The target is a HAMP domain-containing sensor histidine kinase from Arcobacteraceae, and the sequence used here may be just one domain of it.

Target sequence: MLNTSVYLSDTIDDFRYFFKPQKDKEIFYLRNCCKRTIDLIRPNFIENNITIIENIEDLKINGYESELIQVLINILNNAKDALLLTKDDRFIFIDVIKDDKKALIKIKDNAGGIDANIIPKVFEPYFTTKHKHFGTGIGLYMCQEIISKHMDGEIDISNVKFDYKDKQYDGTLVEITLNIEE

The site is a mostly helical surface with a few loops, mixing nonpolar side chains with polar and charged ones. The binder is a 64-residue miniprotein with two helices.

Starting binder: MSRLDRAFEKLMREQNEFAKARVDLFSSSDENDRRRNYARYRKAYKRFLDAFDEYLAAVEEEEQ

Modelled complex:
């Protein structure tokens, strides 16, 4: 097995191709897209005691892989920022499942969820620049622009309760729905 | 704050600027606007790659 730095070196060479401006949608595979995303953030998340649990079905998408990677990184980094405020075990669950003709990407943390009063506002254009809970980025507004307008999908956020290893947790669930190619 | 943390935070900032530049490019109103937005997108892309190189270097240091 290659070590992390050699693997990331190969990944950045691939990203030099994928992050160049592209004019048209292209076919890509969600498992590879997710693997590239996770491998990029994993060294930092391990340093911060965050465990990533993956269950990823391989599904084909016609779209903009580099933009989807950017969306996933943003969502994962938001989850990390929330988890850093907790004193409990730190988990992120990434599930990709086929639901009829759609791919459902679920990203779930155990960071306690978000204030119900905030949920209707999280996709507003300037929300993330005014609210430190969601990090330093362009936030969920740009994620929604990419998913809805560029990839004809849907993105949603909710609070969830769930059990893992005989403990109950509260967290945030982000769901992305994309059309499967074939 | 570790070198890995600092490099990762910089990478996240440049990734966000890169994403914004891409959305702006998609939203260009005319050919002159598109040319300006394309130039900004290319610059943001290069900054993102430079930040990624710095992050890779920090990861390599942790592995020694």
């Amino acid at each position: 097995m290659l070590n992390t730095s050699v693997y990331l070196s190969d990944t950045i060479d691939d990203f030099r191709y994928f992050f160049k401006p592209q004019k048209d949608k292209e076919i890509f595979y969600l498992r590879n897209c997710c693997k590239r995303t996770i491998d990029l953030i994993r060294p930092n998340f391990i340093e911060n005691n965050i465990t990533i649990i993956e269950n990823i079905e391989d599904l084909k998408i016609n779209g903009y892989e580099s933009e989807l990677i950017q969306v996933l990184i943003n969502i994962l980094n938001n989850a990390k920022d929330a988890l850093l405020l907790t004193k409990d075990d730190r988990f992120i669950f990434i599930d990709v499942i086929k639901d009829d003709k759609k791919a459902l990407i679920k990203i779930k943390d155990n960071a306690g969820g978000i204030d119900a009063n905030i949920i209707p506002k999280v996709f507003e254009p300037y929300f993330t620049t005014k609210h430190k809970h969601f990090g330093t980025g362009i936030g969920l507004y740009m994620c929604q622009e990419i998913i809805s307008k560029h990839m004809d999908g849907e993105i949603d956020i909710s609070n969830v309760k769930f059990d893992y290893k005989d403990k109950q947790y509260d967290g945030t669930l982000v769901e992305i729905t994309l059309n499967i190619e074939e | 704050m570790s070198r890995l943390d600092r490099a990762f935070e910089k990478l996240m900032r440049e990734q966000n600027e890169f994403a914004k530049a891409r959305v702006d490019l998609f939203s260009s109103s005319d050919e002159n606007d598109r040319r300006r937005n394309y130039a900004r997108y290319r610059k943001a892309y290069k900054r993102f790659l430079d930040a990624f190189d710095e992050y890779l270097a920090a990861v390599e240091e942790e592995e020694q």

All structures and effects here come from computational prediction, not measurement, and real binding may differ. Each step alters the reference, meaning the best design so far, and is compared with it.

Q: What happens when F48Y and L49F are made together in the binder's second helix?

A: The pair is predicted to be strongly deleterious. In the reference, binder Phe48 rests against target Phe19, and binder Leu49 against target Arg16. The variant has no reliable bound arrangement. An added hydroxyl or a bulkier ring may disturb the fit, but the two effects cannot be separated. The starting design remains the reference.

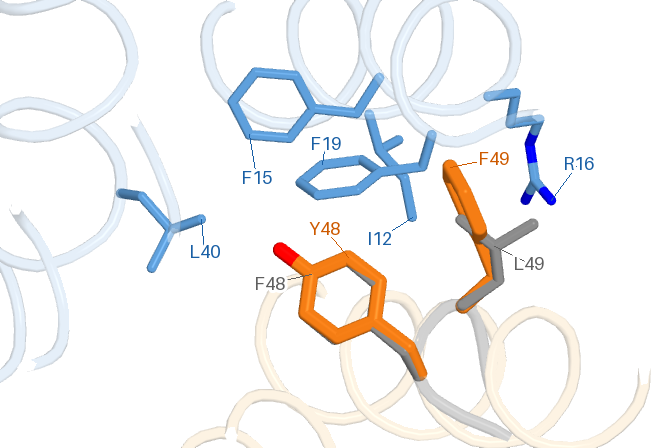
F48Y and L49F are overlaid on the reference pose near target Phe15, Arg16 and Phe19, with old side chains in gray, new ones in orange and target residues in blue. These views use one predicted model apiece and draw its polar contacts as dashes; the text counts only contacts that most of the models share.

Q: What does F8T do in the first helix?

A: A large deleterious effect is predicted. Binder Phe8 lies against target Ile41, Asn44 and Phe45, and with threonine the binder can no longer be placed with confidence. A small, polar side chain probably cannot cover this partly nonpolar patch. Phe8 stays.

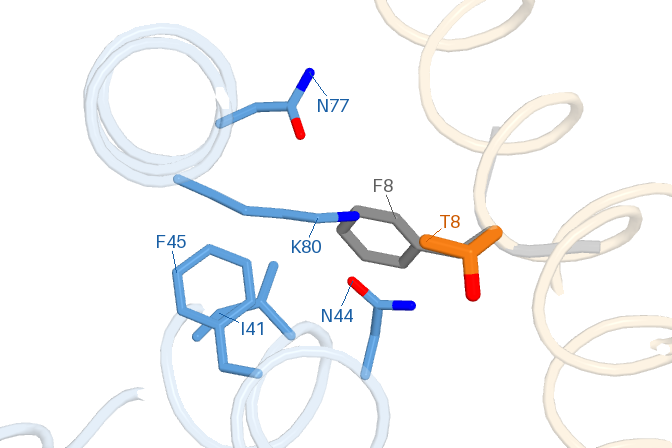
F8T is overlaid on the reference pose beside target Ile41, Asn44 and Phe45.

Q: How does the binder fare with Y38F and E60Q, both in the second helix?

A: Together they are predicted to be deleterious. Binder Tyr38 touches target Pro21, whereas phenylalanine keeps no consistent contact. Binder Glu60 meets target Ser5, whereas glutamine only grazes target Ser5 and Ser9. Binder Glu63 also loses its packing with target Thr4. This loosening may explain the result, though neither substitution is tested alone. Both are dropped.

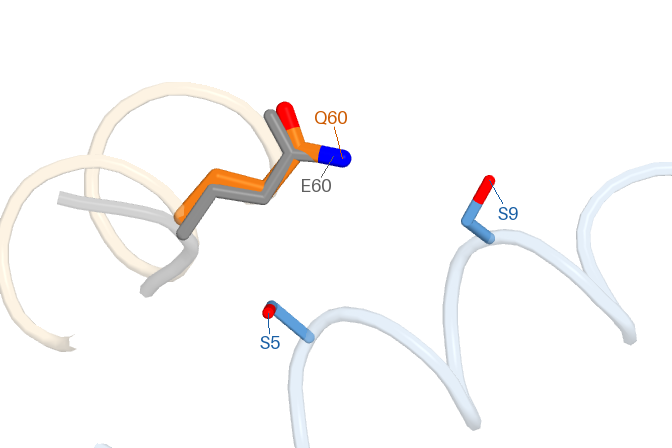
E60Q is shown with target Ser5 and Ser9.

Q: What comes of V23I in the first helix?

A: The prediction is neutral. Binder Val23 contacts target Met142 and Ile146, and isoleucine keeps these while reaching target Glu145. Both side chains are branched and nonpolar, so the extra carbon seems to fit without adding much. The reference is unchanged.

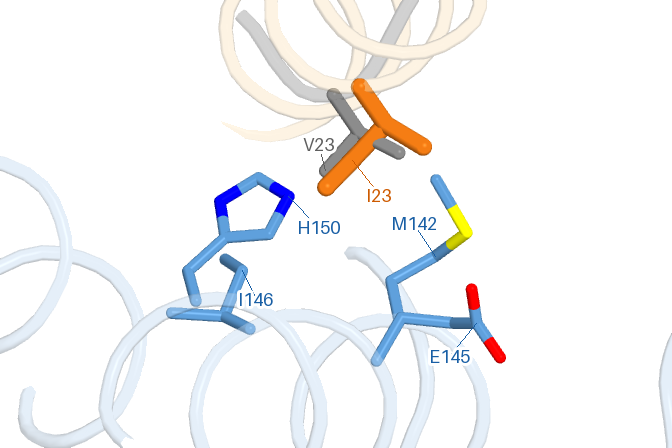
V23I is shown with target Met142, Glu145 and Ile146.

Q: How does D5S, near the start of the first helix, affect the design?

A: It is predicted to be beneficial. Binder Asp5 hydrogen-bonds to target Asn44 and Asn48, but its negative charge sits close to target Glu47. Serine gives up those bonds and forms one with Glu47 itself. Replacing a repulsion with a hydrogen bond is the likely source of the gain. D5S enters the reference.

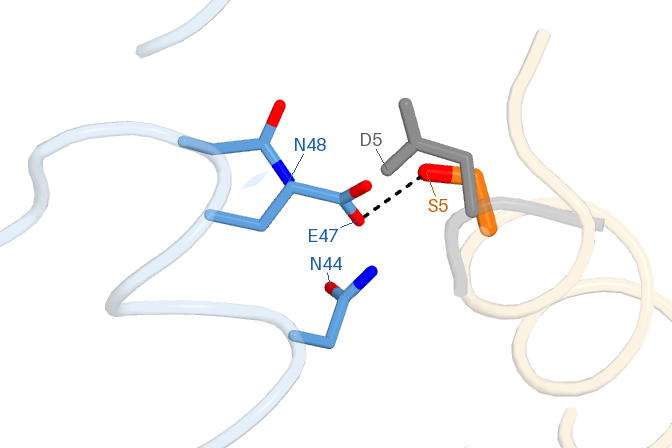
D5S is shown with target Asn44, Glu47 and Asn48.

Q: What is the effect of V23T?

A: This substitution is predicted to be deleterious. In the current reference, binder Val23 leans on target Glu145; threonine touches target Met142 instead, and binder Ala19 loses its contact with that methionine. Threonine resembles valine in shape but carries a hydroxyl. Since isoleucine is tolerated, the position appears to prefer a nonpolar side chain. Val23 is retained.

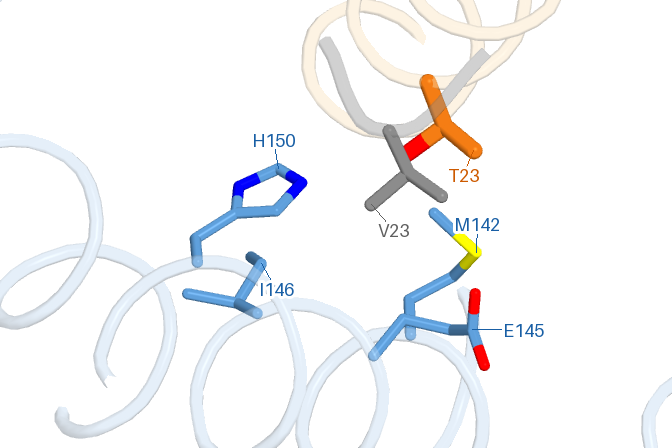
V23T is shown with target Met142, Glu145 and Ile146.

Q: What follows from combining Y55F and E60D in the second helix?

A: The predicted effect is strongly deleterious. Binder Tyr55 lies against target Leu40 and hydrogen-bonds to its backbone, while binder Glu60 now has no stable partner. The variant yields no dependable complex. Loss of the tyrosine hydroxyl is a plausible cause, but aspartate also favors helices less than glutamate does, so the cause is unresolved. Neither is kept.

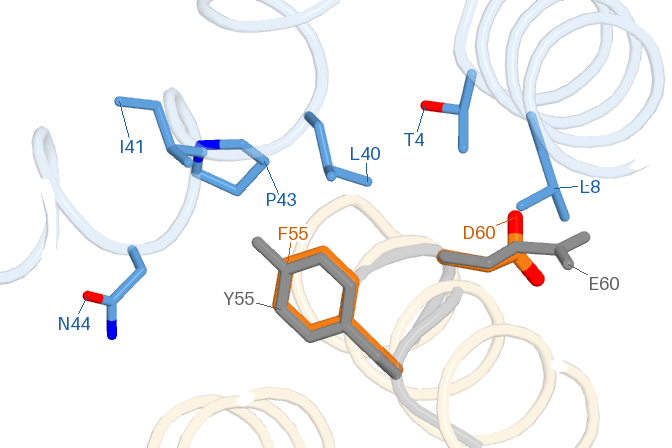
Y55F and E60D are shown with target Thr4, Leu8, Leu40 and Asn44.

Q: What does glutamine do in the first helix, as F8Q?

A: It is predicted to be highly deleterious. Binder Phe8 here contacts target Ile41, Asn44, Phe45 and Lys80, and with glutamine the binder's placement becomes uncertain. Glutamine reaches farther than threonine, yet its polar amide is probably no substitute for a broad nonpolar ring. The reference stands.

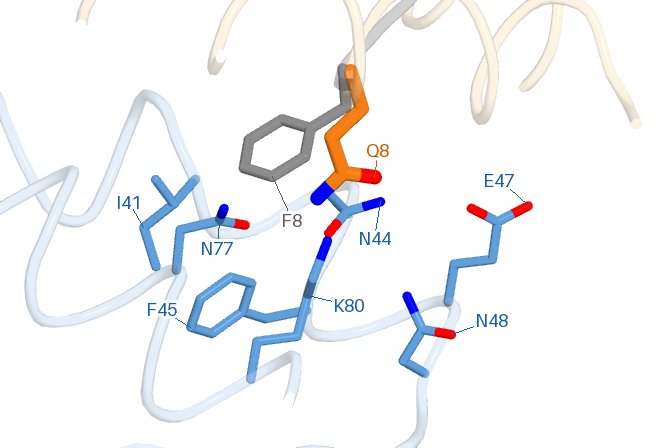
F8Q is overlaid on the reference pose near target Ile41, Asn44, Phe45 and Lys80.

Q: What about E60W, near the end of the second helix?

A: A neutral effect is predicted. Binder Glu60 has no lasting contact, while tryptophan settles against target Thr4 and Leu8. Elsewhere, binder Ala19 gains a backbone hydrogen bond to target Gln70, and binder Asn16 loses its bond to target Asn74. Added contact at this edge apparently brings no net benefit, and Glu60 remains.

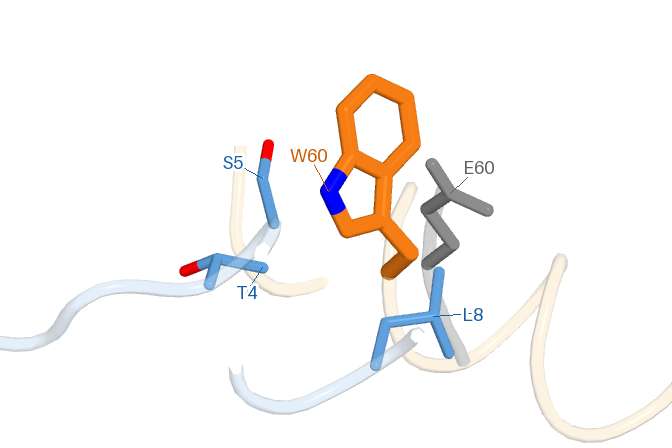
E60W is shown with target Thr4, Ser5 and Leu8.

Q: How does M12S in the first helix turn out?

A: The prediction is deleterious. Binder Met12 spans target Ile73 and Asn77. Serine hydrogen-bonds to Asn77 but no longer reaches Ile73, and the bond between binder Asn16 and target Asn74 disappears. The new polar contact seems too little to repay the lost nonpolar packing. Met12 stays.

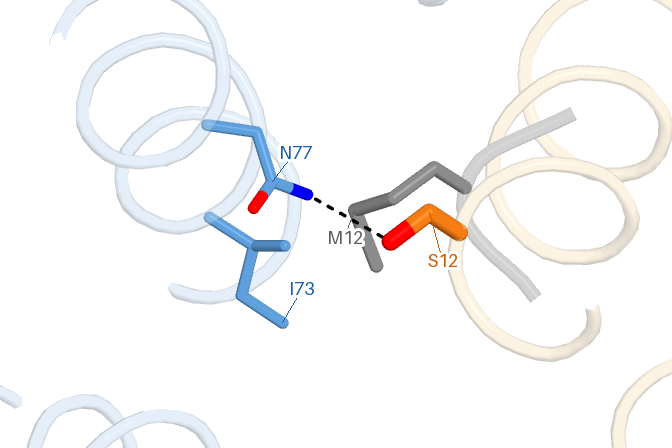
M12S is shown with target Ile73 and Asn77.

Q: What results from Q15N, which shortens a first-helix side chain by one carbon?

A: This step is predicted to be beneficial. Binder Gln15 touches target Gln70 and hydrogen-bonds to its backbone. Asparagine does both and also bonds to the Gln70 side chain. Binder Asn16 gains contact with target Gly137 and Ile138, although some contacts elsewhere fade. The shorter amide may be better positioned for its partner. The reference now carries D5S and Q15N.

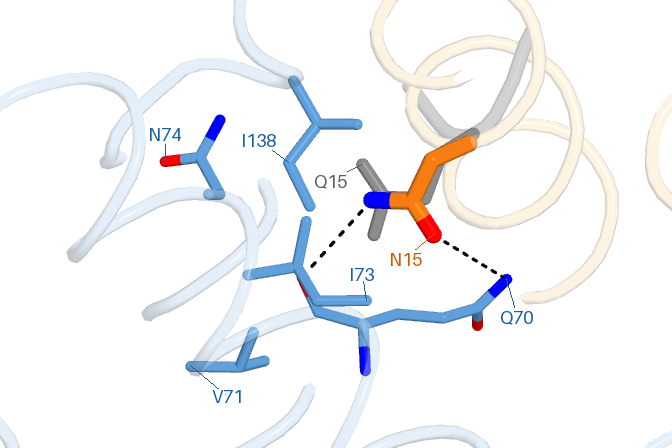
Q15N is shown with target Gln70, Ile73 and Asn74.

Q: What happens when F8Y adds a hydroxyl to the binder's ring?

A: It is predicted to be deleterious. Like binder Phe8, tyrosine contacts target Ile41, Asn44 and Lys80, but it loses target Phe45 and hydrogen-bonds to target Asn77. The hydroxyl may draw the ring away from its aromatic partner. With threonine and glutamine, this suggests that the position needs a large, fully nonpolar side chain. Phe8 is kept.

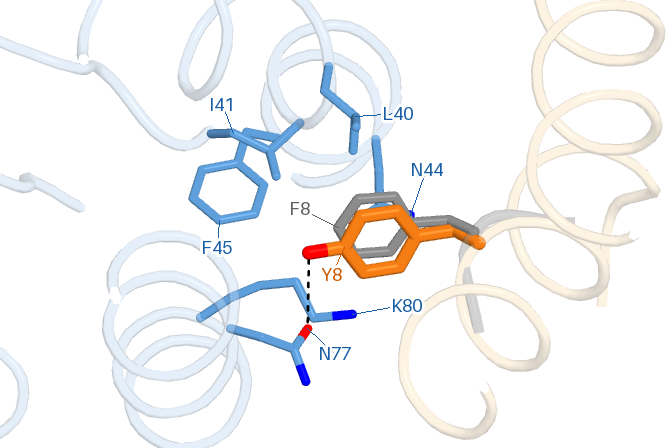
F8Y is shown with target Ile41, Asn44, Phe45, Asn77 and Lys80.

Q: How do N15P in the first helix and L56M in the second act together?

A: The combination is predicted to be severely deleterious. Proline still touches target Gln70 but loses the hydrogen bonds made by binder Asn15. Binder Leu56 contacts target Ser5, Leu8 and Ser9, whereas methionine shifts to target Ile12. Binder Val23 also loses target Glu145 and Ile146. Proline tends to distort helices, making it the likelier cause, though it is not tested alone. Both are discarded.

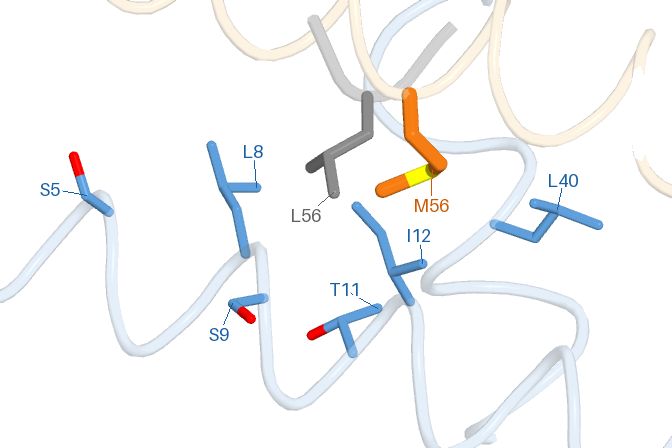
L56M is shown with target Ser5, Leu8, Ser9 and Ile12.

Q: What does A19M do in the middle of the first helix?

A: A beneficial effect is predicted. Binder Ala19 touches target Gln70 and Ile138. Methionine keeps Gln70, leaves Ile138 and extends to target Val71, Met142, Cys143 and Ile146. Its long, flexible side chain appears to fill a largely nonpolar pocket that alanine leaves open. A19M joins the reference.

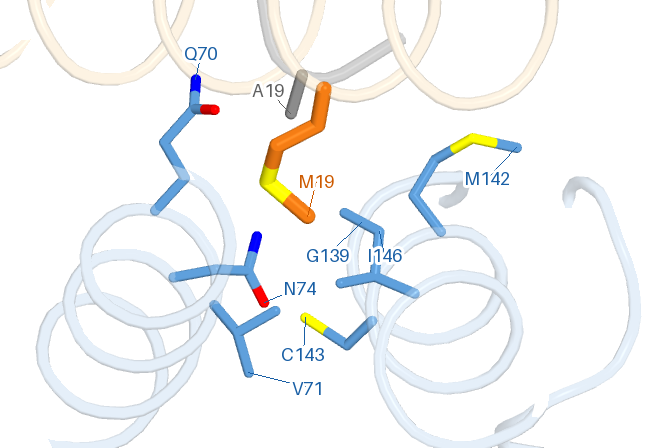
A19M is shown with target Gln70, Val71, Met142, Cys143 and Ile146.

Q: What is the result of F18L and F52L, one in each helix?

A: The pair is predicted to be beneficial. Binder Phe18 contacts target Phe19 and Gln70, and leucine keeps only Gln70. Binder Phe52 contacts target Leu8, Ile12, Phe15 and Leu40, while leucine sits against target Phe15 and Phe19. Binder Met19 gains target Asn74, and binder Arg22 bonds to the backbone of target Gln22. The smaller side chains may let the helices seat better, but the contacts do not clearly explain the gain, and neither can be credited alone. Both pass into the reference.

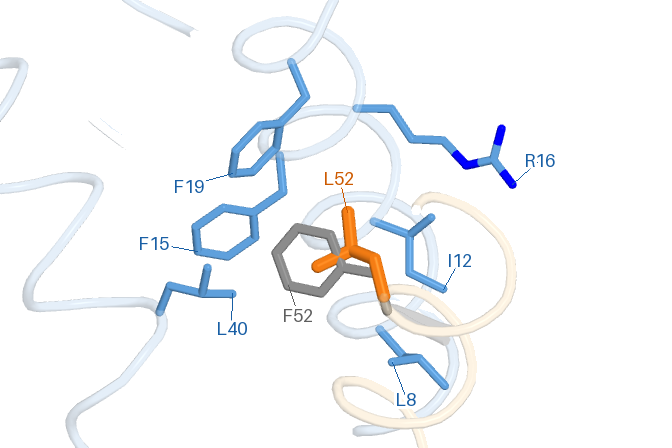
F52L is shown with target Leu8, Ile12, Phe15, Phe19 and Leu40.

Q: How does R22L in the first helix compare?

A: It is predicted to be neutral. Binder Arg22 forms a salt bridge with target Glu67 and a hydrogen bond to the backbone of target Gln22. Leucine loses both but lies against target Glu67 and Ile146, while binder Phe26 gains target Glu145 and Ile146. Either the new packing compensates or the polar bonds contribute little. The reference keeps Arg22.

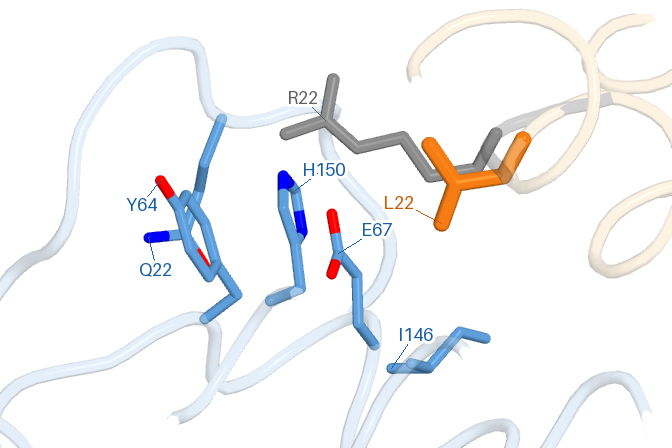
R22L is shown with target Gln22, Glu67 and Ile146.

Q: What if R22G removes that side chain altogether?

A: The prediction is again neutral. Glycine loses the salt bridge and hydrogen bond of binder Arg22 and only brushes target Glu67 and His150. With no substantial packing to compensate, the simpler inference is that those bonds add little, perhaps because water competes for the same groups. Arg22 stays.

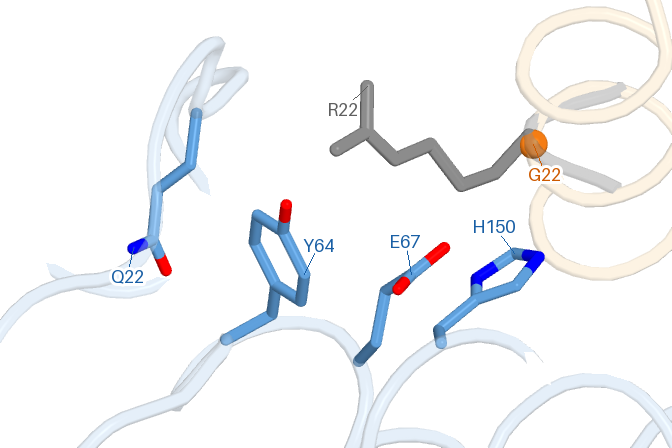
R22G is shown with target Gln22, Glu67 and His150.

The best design overall carries D5S, Q15N, F18L, A19M and F52L. It is predicted to be far better than the starting binder, and its interface is modelled with confidence.

Final binder: MSRLSRAFEKLMRENNELMKARVDLFSSSDENDRRRNYARYRKAYKRFLDALDEYLAAVEEEEQ

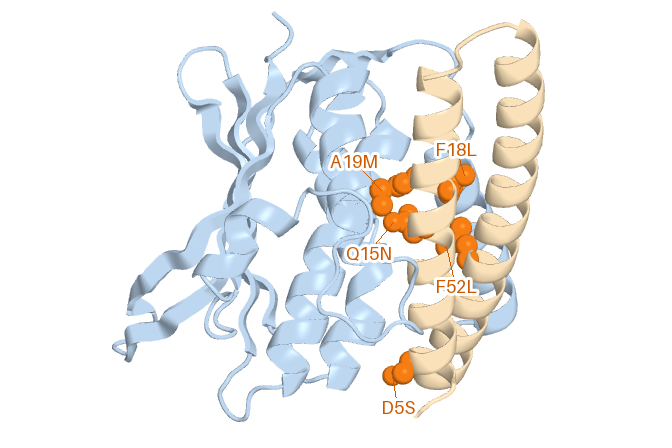
The whole final complex shows the target in pale blue and the binder in pale orange, with side chains that differ from the start as orange spheres.

For this target, the predictions favor nonpolar anchors along the binder's first helix: Phe8 against target Ile41 and Phe45, Met12 against target Ile73, Met19 in the pocket by target Val71, Met142, Cys143 and Ile146, and valine or isoleucine at binder position 23. They also favor short, uncharged polar side chains where partners are well placed, with binder Ser5 facing target Glu47 and binder Asn15 facing target Gln70.

Binder Leu18 and Leu52 are favored as a pair. Evidence from other paired substitutions supports, less firmly, keeping binder Phe48 and Leu49 near target Phe19 and Arg16, and binder Tyr55 bonded to the backbone of target Leu40. Binder position 22 appears permissive, and position 60 accepts tryptophan without gain. The predictions argue against a negative charge beside target Glu47, polar replacements at binder positions 8, 12 and 23, and probably proline within the first helix.